A binder for this site on the exosome complex component Rrp4 of Thermofilum pendens has to cover exposed leucine, isoleucine and proline side chains, spread over strands and loops, while accommodating the charged residues and backbone groups around them.

Target sequence: MRGGAVTIHVKDRQIVAPGEFVGEQGRFRVEGQVFRVGRKYYSKVLGVVTVDEENRVVKVIPLKGKYFPVEGHIVVGKVVDIGFTSWEVDINSPYVAVLPVSEVTSRPVTISRNELSRILDVGDLILAKIVSFDLSKDPVLTIKESRLGKIPRGTLVEIPPQKVPRVIGRRGSMVSMIEDLLGVKLIVGQNGRIVVVGDDPQRVEIAVLAVRKIEAEAHTTGLTDRIKQFIEERLRS

The starting design, a helical minibinder of 63 residues: NIFQRALVAALKYVFRQEGVPKKYEKELEEEAKSMTIKEILEFGKEILSENGIDLQEYLERQL

Folding the sequences together gives this model.
Amino acid sequence: MRGGAVTIHVKDRQIVAPGEFVGEQGRFRVEGQVFRVGRKYYSKVLGVVTVDEENRVVKVIPLKGKYFPVEGHIVVGKVVDIGFTSWEVDINSPYVAVLPVSEVTSRPVTISRNELSRILDVGDLILAKIVSFDLSKDPVLTIKESRLGKIPRGTLVEIPPQKVPRVIGRRGSMVSMIEDLLGVKLIVGQNGRIVVVGDDPQRVEIAVLAVRKIEAEAHTTGLTDRIKQFIEERLRS
Amino acid sequence: NIFQRALVAALKYVFRQEGVPKKYEKELEEEAKSMTIKEILEFGKEILSENGIDLQEYLERQL
Repeated sequence: MRGGAVTIHVKDRQIVAPGEFVGEQGRFRVEGQVFRVGRKYYSKVLGVVTVDEENRVVKVIPLKGKYFPVEGHIVVGKVVDIGFTSWEVDINSPYVAVLPVSEVTSRPVTISRNELSRILDVGDLILAKIVSFDLSKDPVLTIKESRLGKIPRGTLVEIPPQKVPRVIGRRGSMVSMIEDLLGVKLIVGQNGRIVVVGDDPQRVEIAVLAVRKIEAEAHTTGLTDRIKQFIEERLRS
Repeated sequence: NIFQRALVAALKYVFRQEGVPKKYEKELEEEAKSMTIKEILEFGKEILSENGIDLQEYLERQL
């Protein structure tokens, strides 16, 4: 560690707030949820700092297991509040998203809480796209694309966002296999939320267990065959 | 200010995760309008502490 304000300005396990100075470009690498202005690094988030003296790395660590919004991502959101011209949507992130009425319909609508609640109400799940996000404002959602919109009632399963690709599989092979074997629909959000929709509670339960097994065994080889066998065995029970 | 908004959003998220009564989210939002980043952080810590949560320990569990 170089002294003072030259290289590192935070201590190990120090809490940092968004916009707080972390350090300057120097002997230590600054990693994690930071942004750079010139040679200076600042935290993007509320988090905790780790300092690794041996490897000369400083990291800003965010809230674990939570989704950081990315423009263009397709996410599963839950409506948590209704305004006059928009909905507030939980997207499994510290950043609550906004769904403006203009991103739901092109038709003129009466500006009222009652009218908006008839379209989407608190507790409703939606499949939405993040159309804009930066630190200056909340993530903005849309559902005006053909594949987006209100999700039928189903069973919500949450997994770490970084494991979603294993649930989907190469060219959708894993998710398609589960859907085909069980006769269910899996609506997959890049924010780690998966909604299982199906008519048979037993088959829905098997799908949920399959997703949990993928989550637990994501690091292993031969996973596709094991998931297939797992489903087939449960269907015979 | 974007940093104030980001901090308030993160604190509200912690409140929801830890079962802090929803009235504190609105209180934080309102009081934060007249606070610096440091003041907002300390206010959030106080709310969490009153509800049995130590923010330092909470964040360290994330490591």

All structures here are predicted, and each outcome comes from comparing computed interface scores, not from measurement. Each trial mutates the template, meaning the best design so far.

## Trial 1: F3Q

Problem: Binder Phe3, in helix 1, rests against the target's Pro18, Gly19 and Phe35. What does F3Q do?

Solution: The design ranks about the same, so the template stays. Of those partners Gln3 keeps only Pro18, but helix 1 gains contacts with target Pro94 and Tyr95, which may offset the loss.

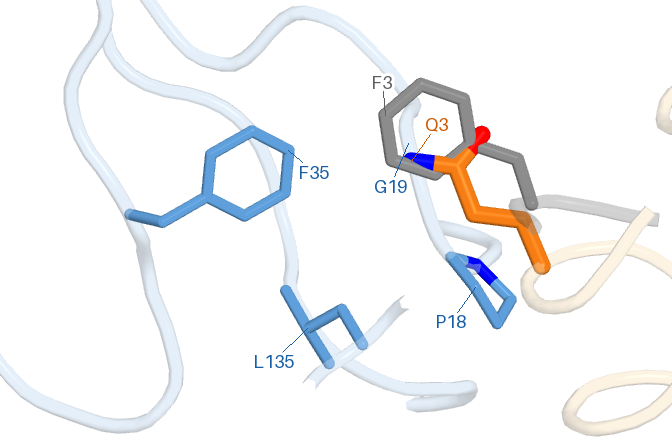
F3Q beside target Pro18, Gly19 and Phe35, with the old side chain gray, the new one orange and target residues blue. Throughout, dashed lines are the polar contacts of just the one model drawn; the text follows the consensus of the predictions, so the two can differ.

## Trial 2: L55F

Problem: Binder Leu55, in helix 4, lies against target Ile15. How does L55F fare?

Solution: The ranking hardly moves, and Leu55 is retained. Phe55 reaches target Leu46 as well as Ile15, but binder Tyr13 and Gln62 lose their packing with target Leu63, perhaps an even trade.

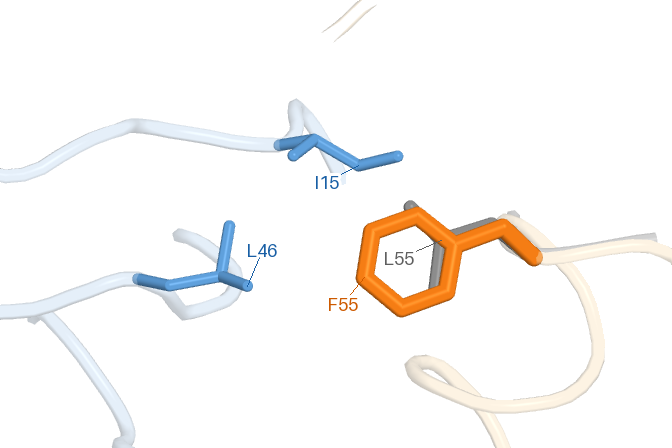
L55F with target Ile15 and Leu46.

## Trial 3: I37V

Problem: Binder Ile37, in helix 3, only grazes target Ala17 and Pro18. What follows from I37V?

Solution: It ranks slightly better and becomes the template. Valine, one carbon smaller, grazes the same residues, so the contacts do not explain the gain.

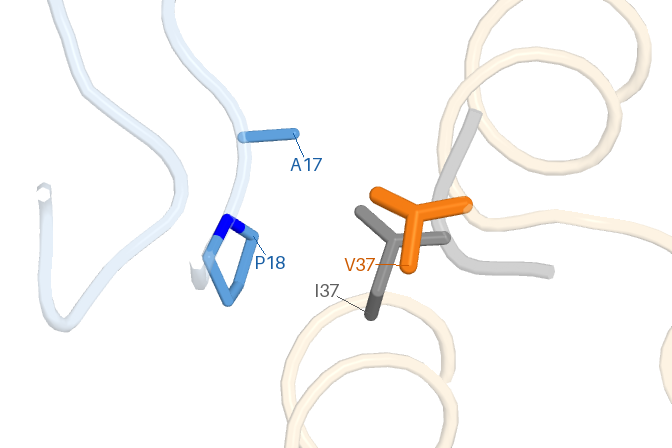
I37V near target Ala17 and Pro18.

## Trial 4: A10S

Problem: Binder Ala10, in helix 1, touches target Leu46. What happens when A10S adds a hydroxyl?

Solution: Predicted binding is essentially unchanged, and the template stands. Ser10 still touches Leu46, which suggests that either small side chain fits.

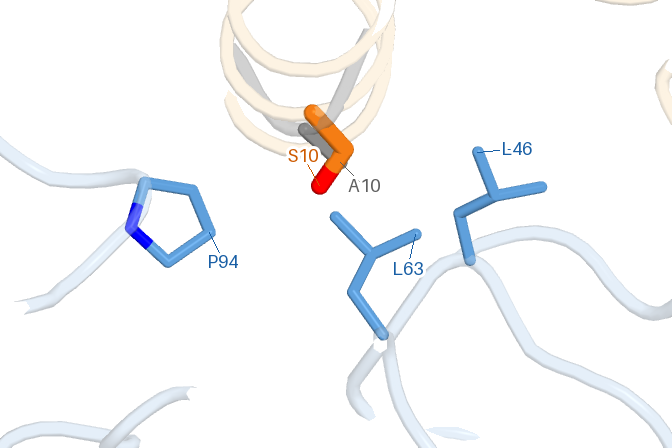
A10S among target Leu46, Leu63 and Pro94.

## Trial 5: A10S and Y13M

Problem: In binder helix 1, Ala10 meets target Leu46, while Tyr13 lies on target Leu63, Gly65, Ser93 and Pro94. What do A10S and Y13M do together?

Solution: The pair ranks better, and both mutations are carried forward. Ser10 keeps Leu46, and Met13 contacts target Lys66, Ser93 and Pro94. Earlier in the helix, binder Ile2 gains target Tyr95 and Lys137, and binder Ala6 gains Pro94. Since A10S alone is neutral, methionine is the likely contributor, possibly with help from serine. Its flexible chain may let the helix settle against these loops.

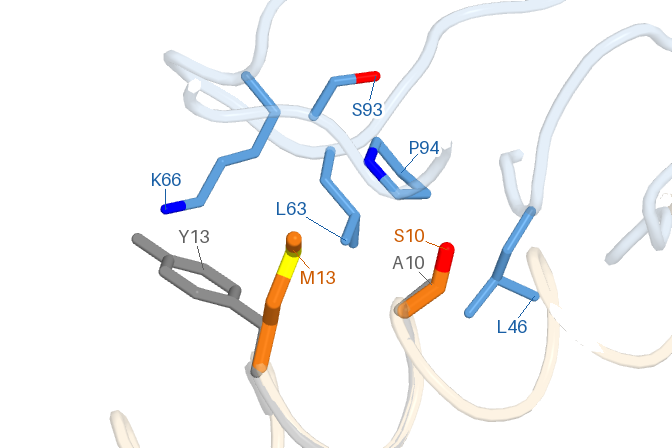
Y13M and A10S with target Leu46, Lys66, Ser93 and Pro94, the old binder overlaid on the new pose.

## Trial 6: E31K

Problem: Binder Glu31, in helix 2, has no lasting contact with the target. What does the charge reversal E31K do?

Solution: It ranks level with the template and is set aside. Lys31 finds no steady partner either, probably because it lies too far from the target.

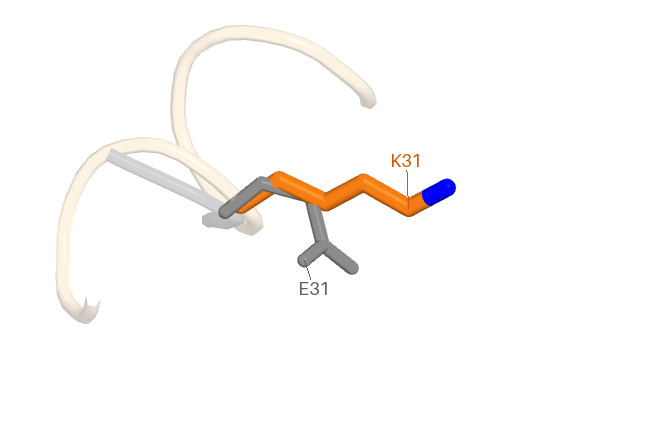
E31K, with no target residue near enough to draw.

## Trial 7: E31K and Q62F

Problem: Binder Glu31 is off the interface, whereas Gln62, in helix 4, touches target Leu63 and Lys64 and hydrogen-bonds to the Lys64 backbone. How does E31K with Q62F compare?

Solution: This combination is predicted to weaken binding and is dropped. Lys31 remains without a partner, and Phe62 retains only the packing with Lys64. Other contacts disappear too, including binder Ala6 with target Pro94 and binder Leu63 with target Arg13. E31K alone is neutral, so phenylalanine is the likelier cause, though it is unclear which lost contact, if any, matters.

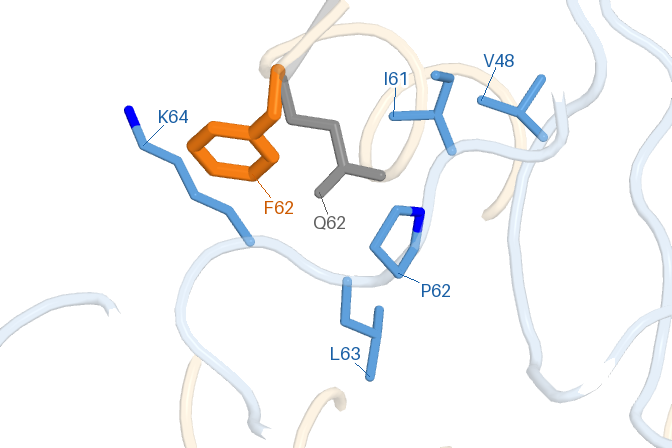
Q62F beside target Pro62, Leu63 and Lys64.

## Trial 8: E46K

Problem: Binder Glu46, in helix 3, does not consistently reach the target. What is the effect of E46K?

Solution: The score is much the same, leaving the template in place. Lys46 also stays off the interface. Binder Leu63 loses its contact with target Arg13, apparently at little cost.

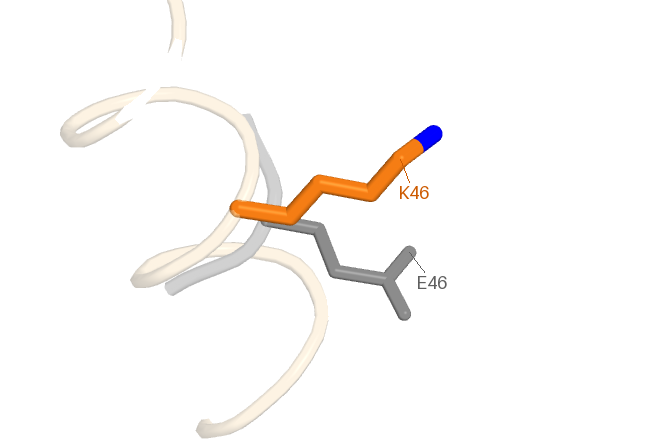
E46K, with no target residue within drawing range.

## Trial 9: Y24F

Problem: Binder Tyr24, in helix 2, lacks a stable partner on the target. What comes of removing its hydroxyl with Y24F?

Solution: The design ranks slightly higher and takes over as the template. Phe24 has no stable target contact either. An effect on the binder's own fold is conceivable, but the interface offers no explanation.

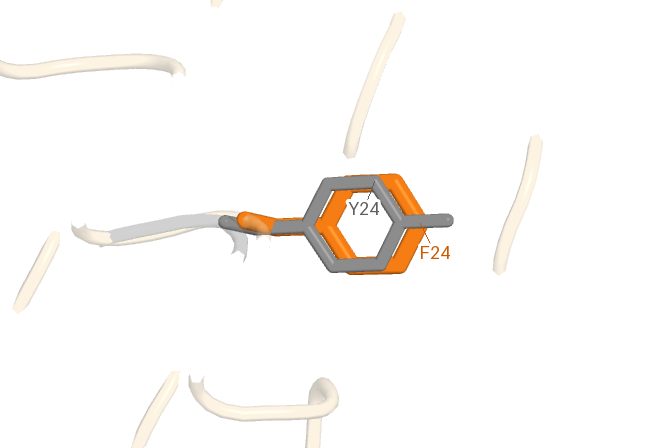
Y24F, with no target residue close enough to appear.

## Trial 10: R5K and L55I

Problem: Binder Arg5, in helix 1, forms a salt bridge with target Asp138, and binder Leu55 rests on target Ile15. What do R5K and L55I change?

Solution: The rank is about the same, and neither mutation is kept. Lys5 preserves the salt bridge, while Ile55 only brushes Ile15. Either positive side chain seems able to pair with the aspartate.

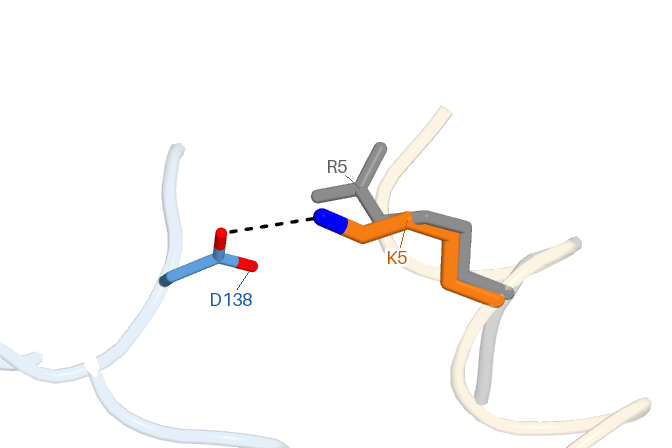
R5K with target Asp138.

## Trial 11: V37I and E46K

Problem: In binder helix 3, Val37 skims target Ala17 and Pro18, and Glu46 has no steady target partner. How do V37I and E46K fare together?

Solution: They are slightly superior by the score, and both enter the template. Ile37 skims the same residues, and Lys46 stays off the interface. The contacts do not account for this gain. Because valine ranks slightly higher in trial 3 and E46K alone is neutral in trial 8, such small differences deserve caution.

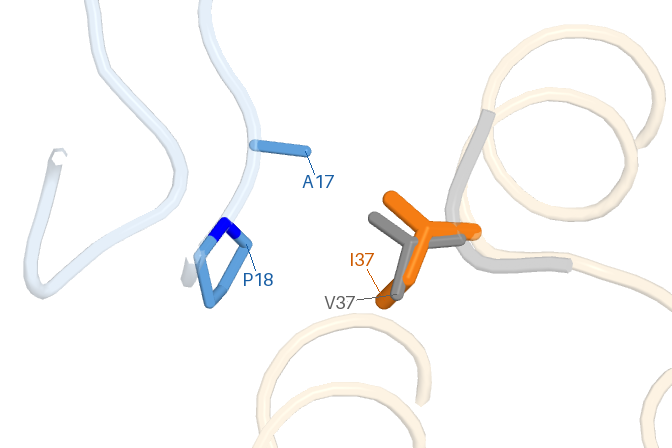
V37I next to target Ala17 and Pro18.

## Trial 12: S10Q and M13Y

Problem: Binder Ser10 touches target Leu46 and Pro94, and binder Met13 lies across target Leu63, Lys66, Ser93 and Pro94. What results from S10Q with M13Y?

Solution: The design ranks far worse and is discarded. Gln10 adds packing with target Val45 and hydrogen bonds to target Tyr95 and the Leu46 backbone. Tyr13 keeps methionine's partners and hydrogen-bonds to Lys66. However, binder Ile2 loses target Tyr95 and Lys137, and binder Ala6 loses Pro94. The larger side chains may reseat helix 1 in a way that new hydrogen bonds cannot repay, though this trial does not separate their effects.

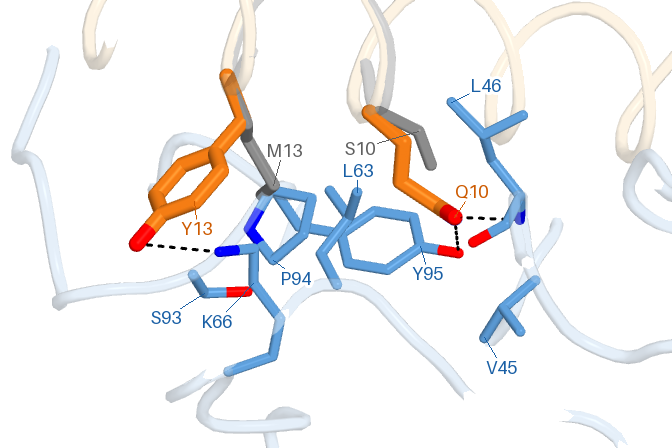
S10Q and M13Y with target Val45, Leu46, Lys66, Pro94 and Tyr95, the old binder overlaid on the new pose.

## Trial 13: I37Y and K45V

Problem: From binder helix 3, Ile37 lightly touches target Ala17 and Pro18, and Lys45 just reaches target Ile15. Where do I37Y and K45V leave the design?

Solution: It ranks far lower, so the template is unchanged. Tyr37 presses on Ala17 and hydrogen-bonds to the Pro18 backbone, while Val45 has no steady target contact. Binder Phe3 loses Pro18, and binder Ile2 loses target Tyr95 and Lys137. The tyrosine may crowd helix 1 out of position, but K45V could also contribute.

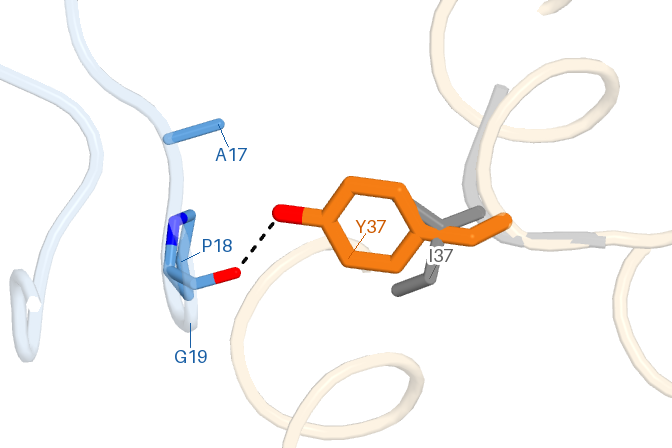
I37Y with target Ala17, Pro18 and Gly19, the old binder overlaid on the new pose.

## Trial 14: Q62Y

Problem: Binder Gln62 now hydrogen-bonds to the backbone of target Pro62 and Lys64 and lies against target Leu63 and Lys64. What does Q62Y do?

Solution: Predicted binding changes little, and glutamine stays. Tyr62 only packs against Lys64, so the backbone hydrogen bonds appear dispensable. Phenylalanine makes the same contact in trial 7, so the contacts at this position do not explain the differing outcomes.

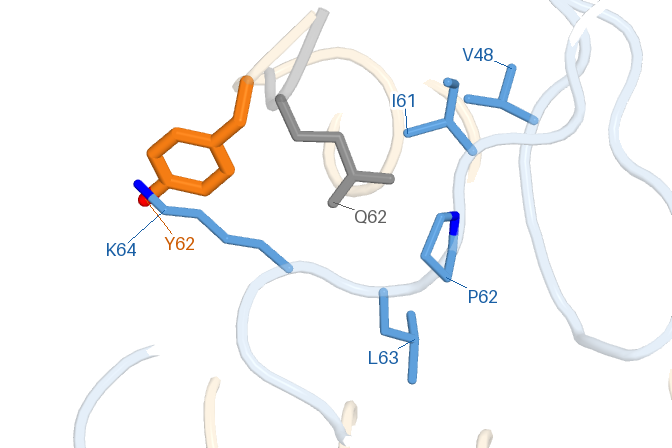
Q62Y beside target Pro62, Leu63 and Lys64.

## Trial 15: M13Y

Problem: Binder Met13 contacts target Leu63, Lys66, Ser93 and Pro94. What is the effect of M13Y alone?

Solution: It is predicted to weaken binding greatly, and Met13 remains. Tyr13 keeps all those partners except Lys66. The contacts gained in trial 5 vanish again: binder Ile2 with target Tyr95 and Lys137, and binder Ala6 with target Pro94. This isolates position 13 and suggests that its rigid ring alters how the start of helix 1 sits. It also means that trial 12 says little about Gln10 itself.

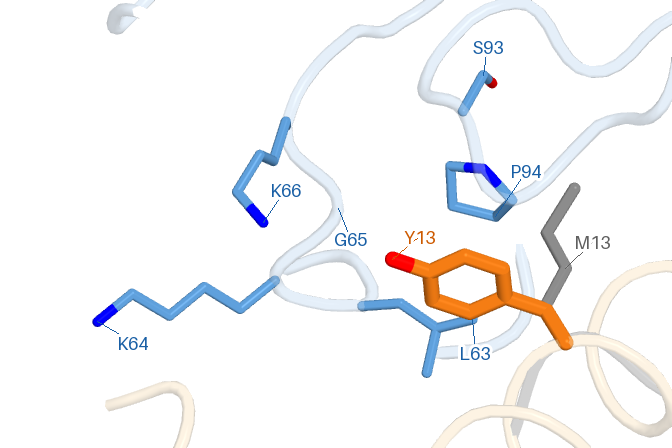
M13Y with target Leu63, Lys66, Ser93 and Pro94, the old binder overlaid on the new pose.

## Trial 16: L41W and K45I

Problem: Binder Leu41, in helix 3, sits against target Ile15, which binder Lys45 only brushes. How do L41W and K45I compare with the template?

Solution: The pair is far inferior by the score and is not adopted. Trp41 reaches target Leu46 as well as Ile15, and Ile45 has no lasting target contact. The binder shifts on the target, breaking the same Ile2 and Ala6 contacts as in trial 15. Tryptophan may be too bulky here, although this trial and trial 13 both remove Lys45, whose role is not tested alone.

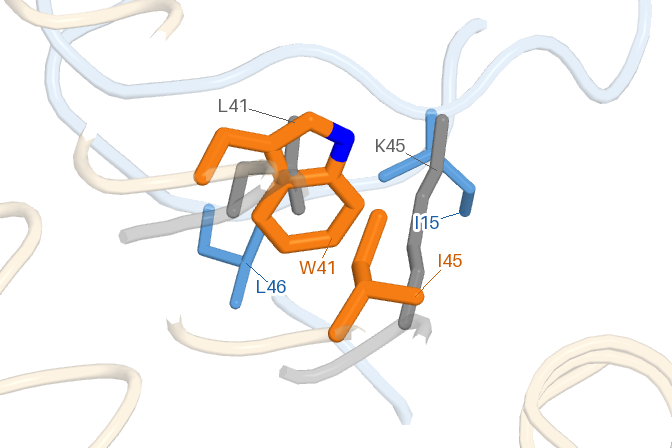
L41W and K45I with target Ile15 and Leu46.

## Trial 17: F3N and A6V

Problem: In binder helix 1, Phe3 covers target Pro18, Gly19 and Phe35, and Ala6 nestles among target Pro18, Pro94 and Tyr95. What happens with F3N and A6V?

Solution: The result ranks lower, and the template holds. Asn3 keeps only Pro18, while Val6 touches Pro18 and Tyr95 but not Pro94. Glutamine gives up the same contacts at position 3 without penalty in trial 1, which hints that branched valine fits poorly, but neither mutation is isolated.

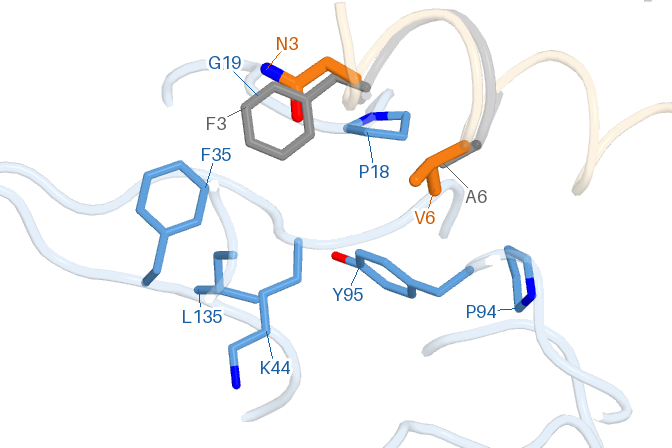
F3N and A6V among target Pro18, Gly19, Phe35, Pro94 and Tyr95.

## The resulting design

The best design overall comes from trial 11 and ranks far better than the start. It carries A10S, Y13M, Y24F and E46K, with position 37 back at isoleucine, and its interface is predicted with confidence.

Final sequence: NIFQRALVASLKMVFRQEGVPKKFEKELEEEAKSMTIKEILEFGKKILSENGIDLQEYLERQL

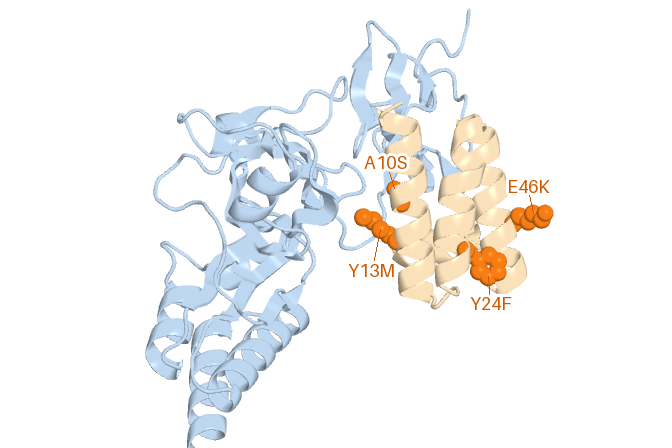
The final complex, with the target pale blue, the binder pale orange and side chains that differ from the start as orange spheres.

## What does this target want from a binder?

The predictions favor a largely nonpolar helix 1 seated against the target's loops. The clearest preference is flexible methionine over tyrosine at binder position 13, beside target Leu63, Lys66, Ser93 and Pro94. Small binder residues Ala6, Ala9 and Ser10 meet Pro94. Binder Ile2 reaches target Tyr95, Leu135 and Lys137, while binder Phe3, Leu7, Leu11 and Val14 together cover target Pro18, Leu46 and Leu63. Arginine or lysine at position 5 pairs with target Asp138.

Across the rest of the site, the favored design surrounds target Ile15 with binder Leu41, Leu55 and Leu59. Binder Gln56 and Glu60 offer target Arg13 a backbone hydrogen bond and a salt bridge, and the binder's terminal leucine covers target Val48, Thr50 and Ile61. Many of these positions are never varied, so their roles rest on the modelled structure alone. There is some latitude, since position 3 tolerates glutamine, position 55 phenylalanine and position 62 tyrosine.

The predictions disfavor tyrosine at binder position 13 and probably phenylalanine at 62. They also disfavor Asn3 combined with Val6, and large aromatics at 37 or 41 combined with replacement of Lys45. Extra bulk or hydrogen bonds bring no predicted benefit in designs where helix 1 loses its Ile2 and Ala6 contacts with the target's loops.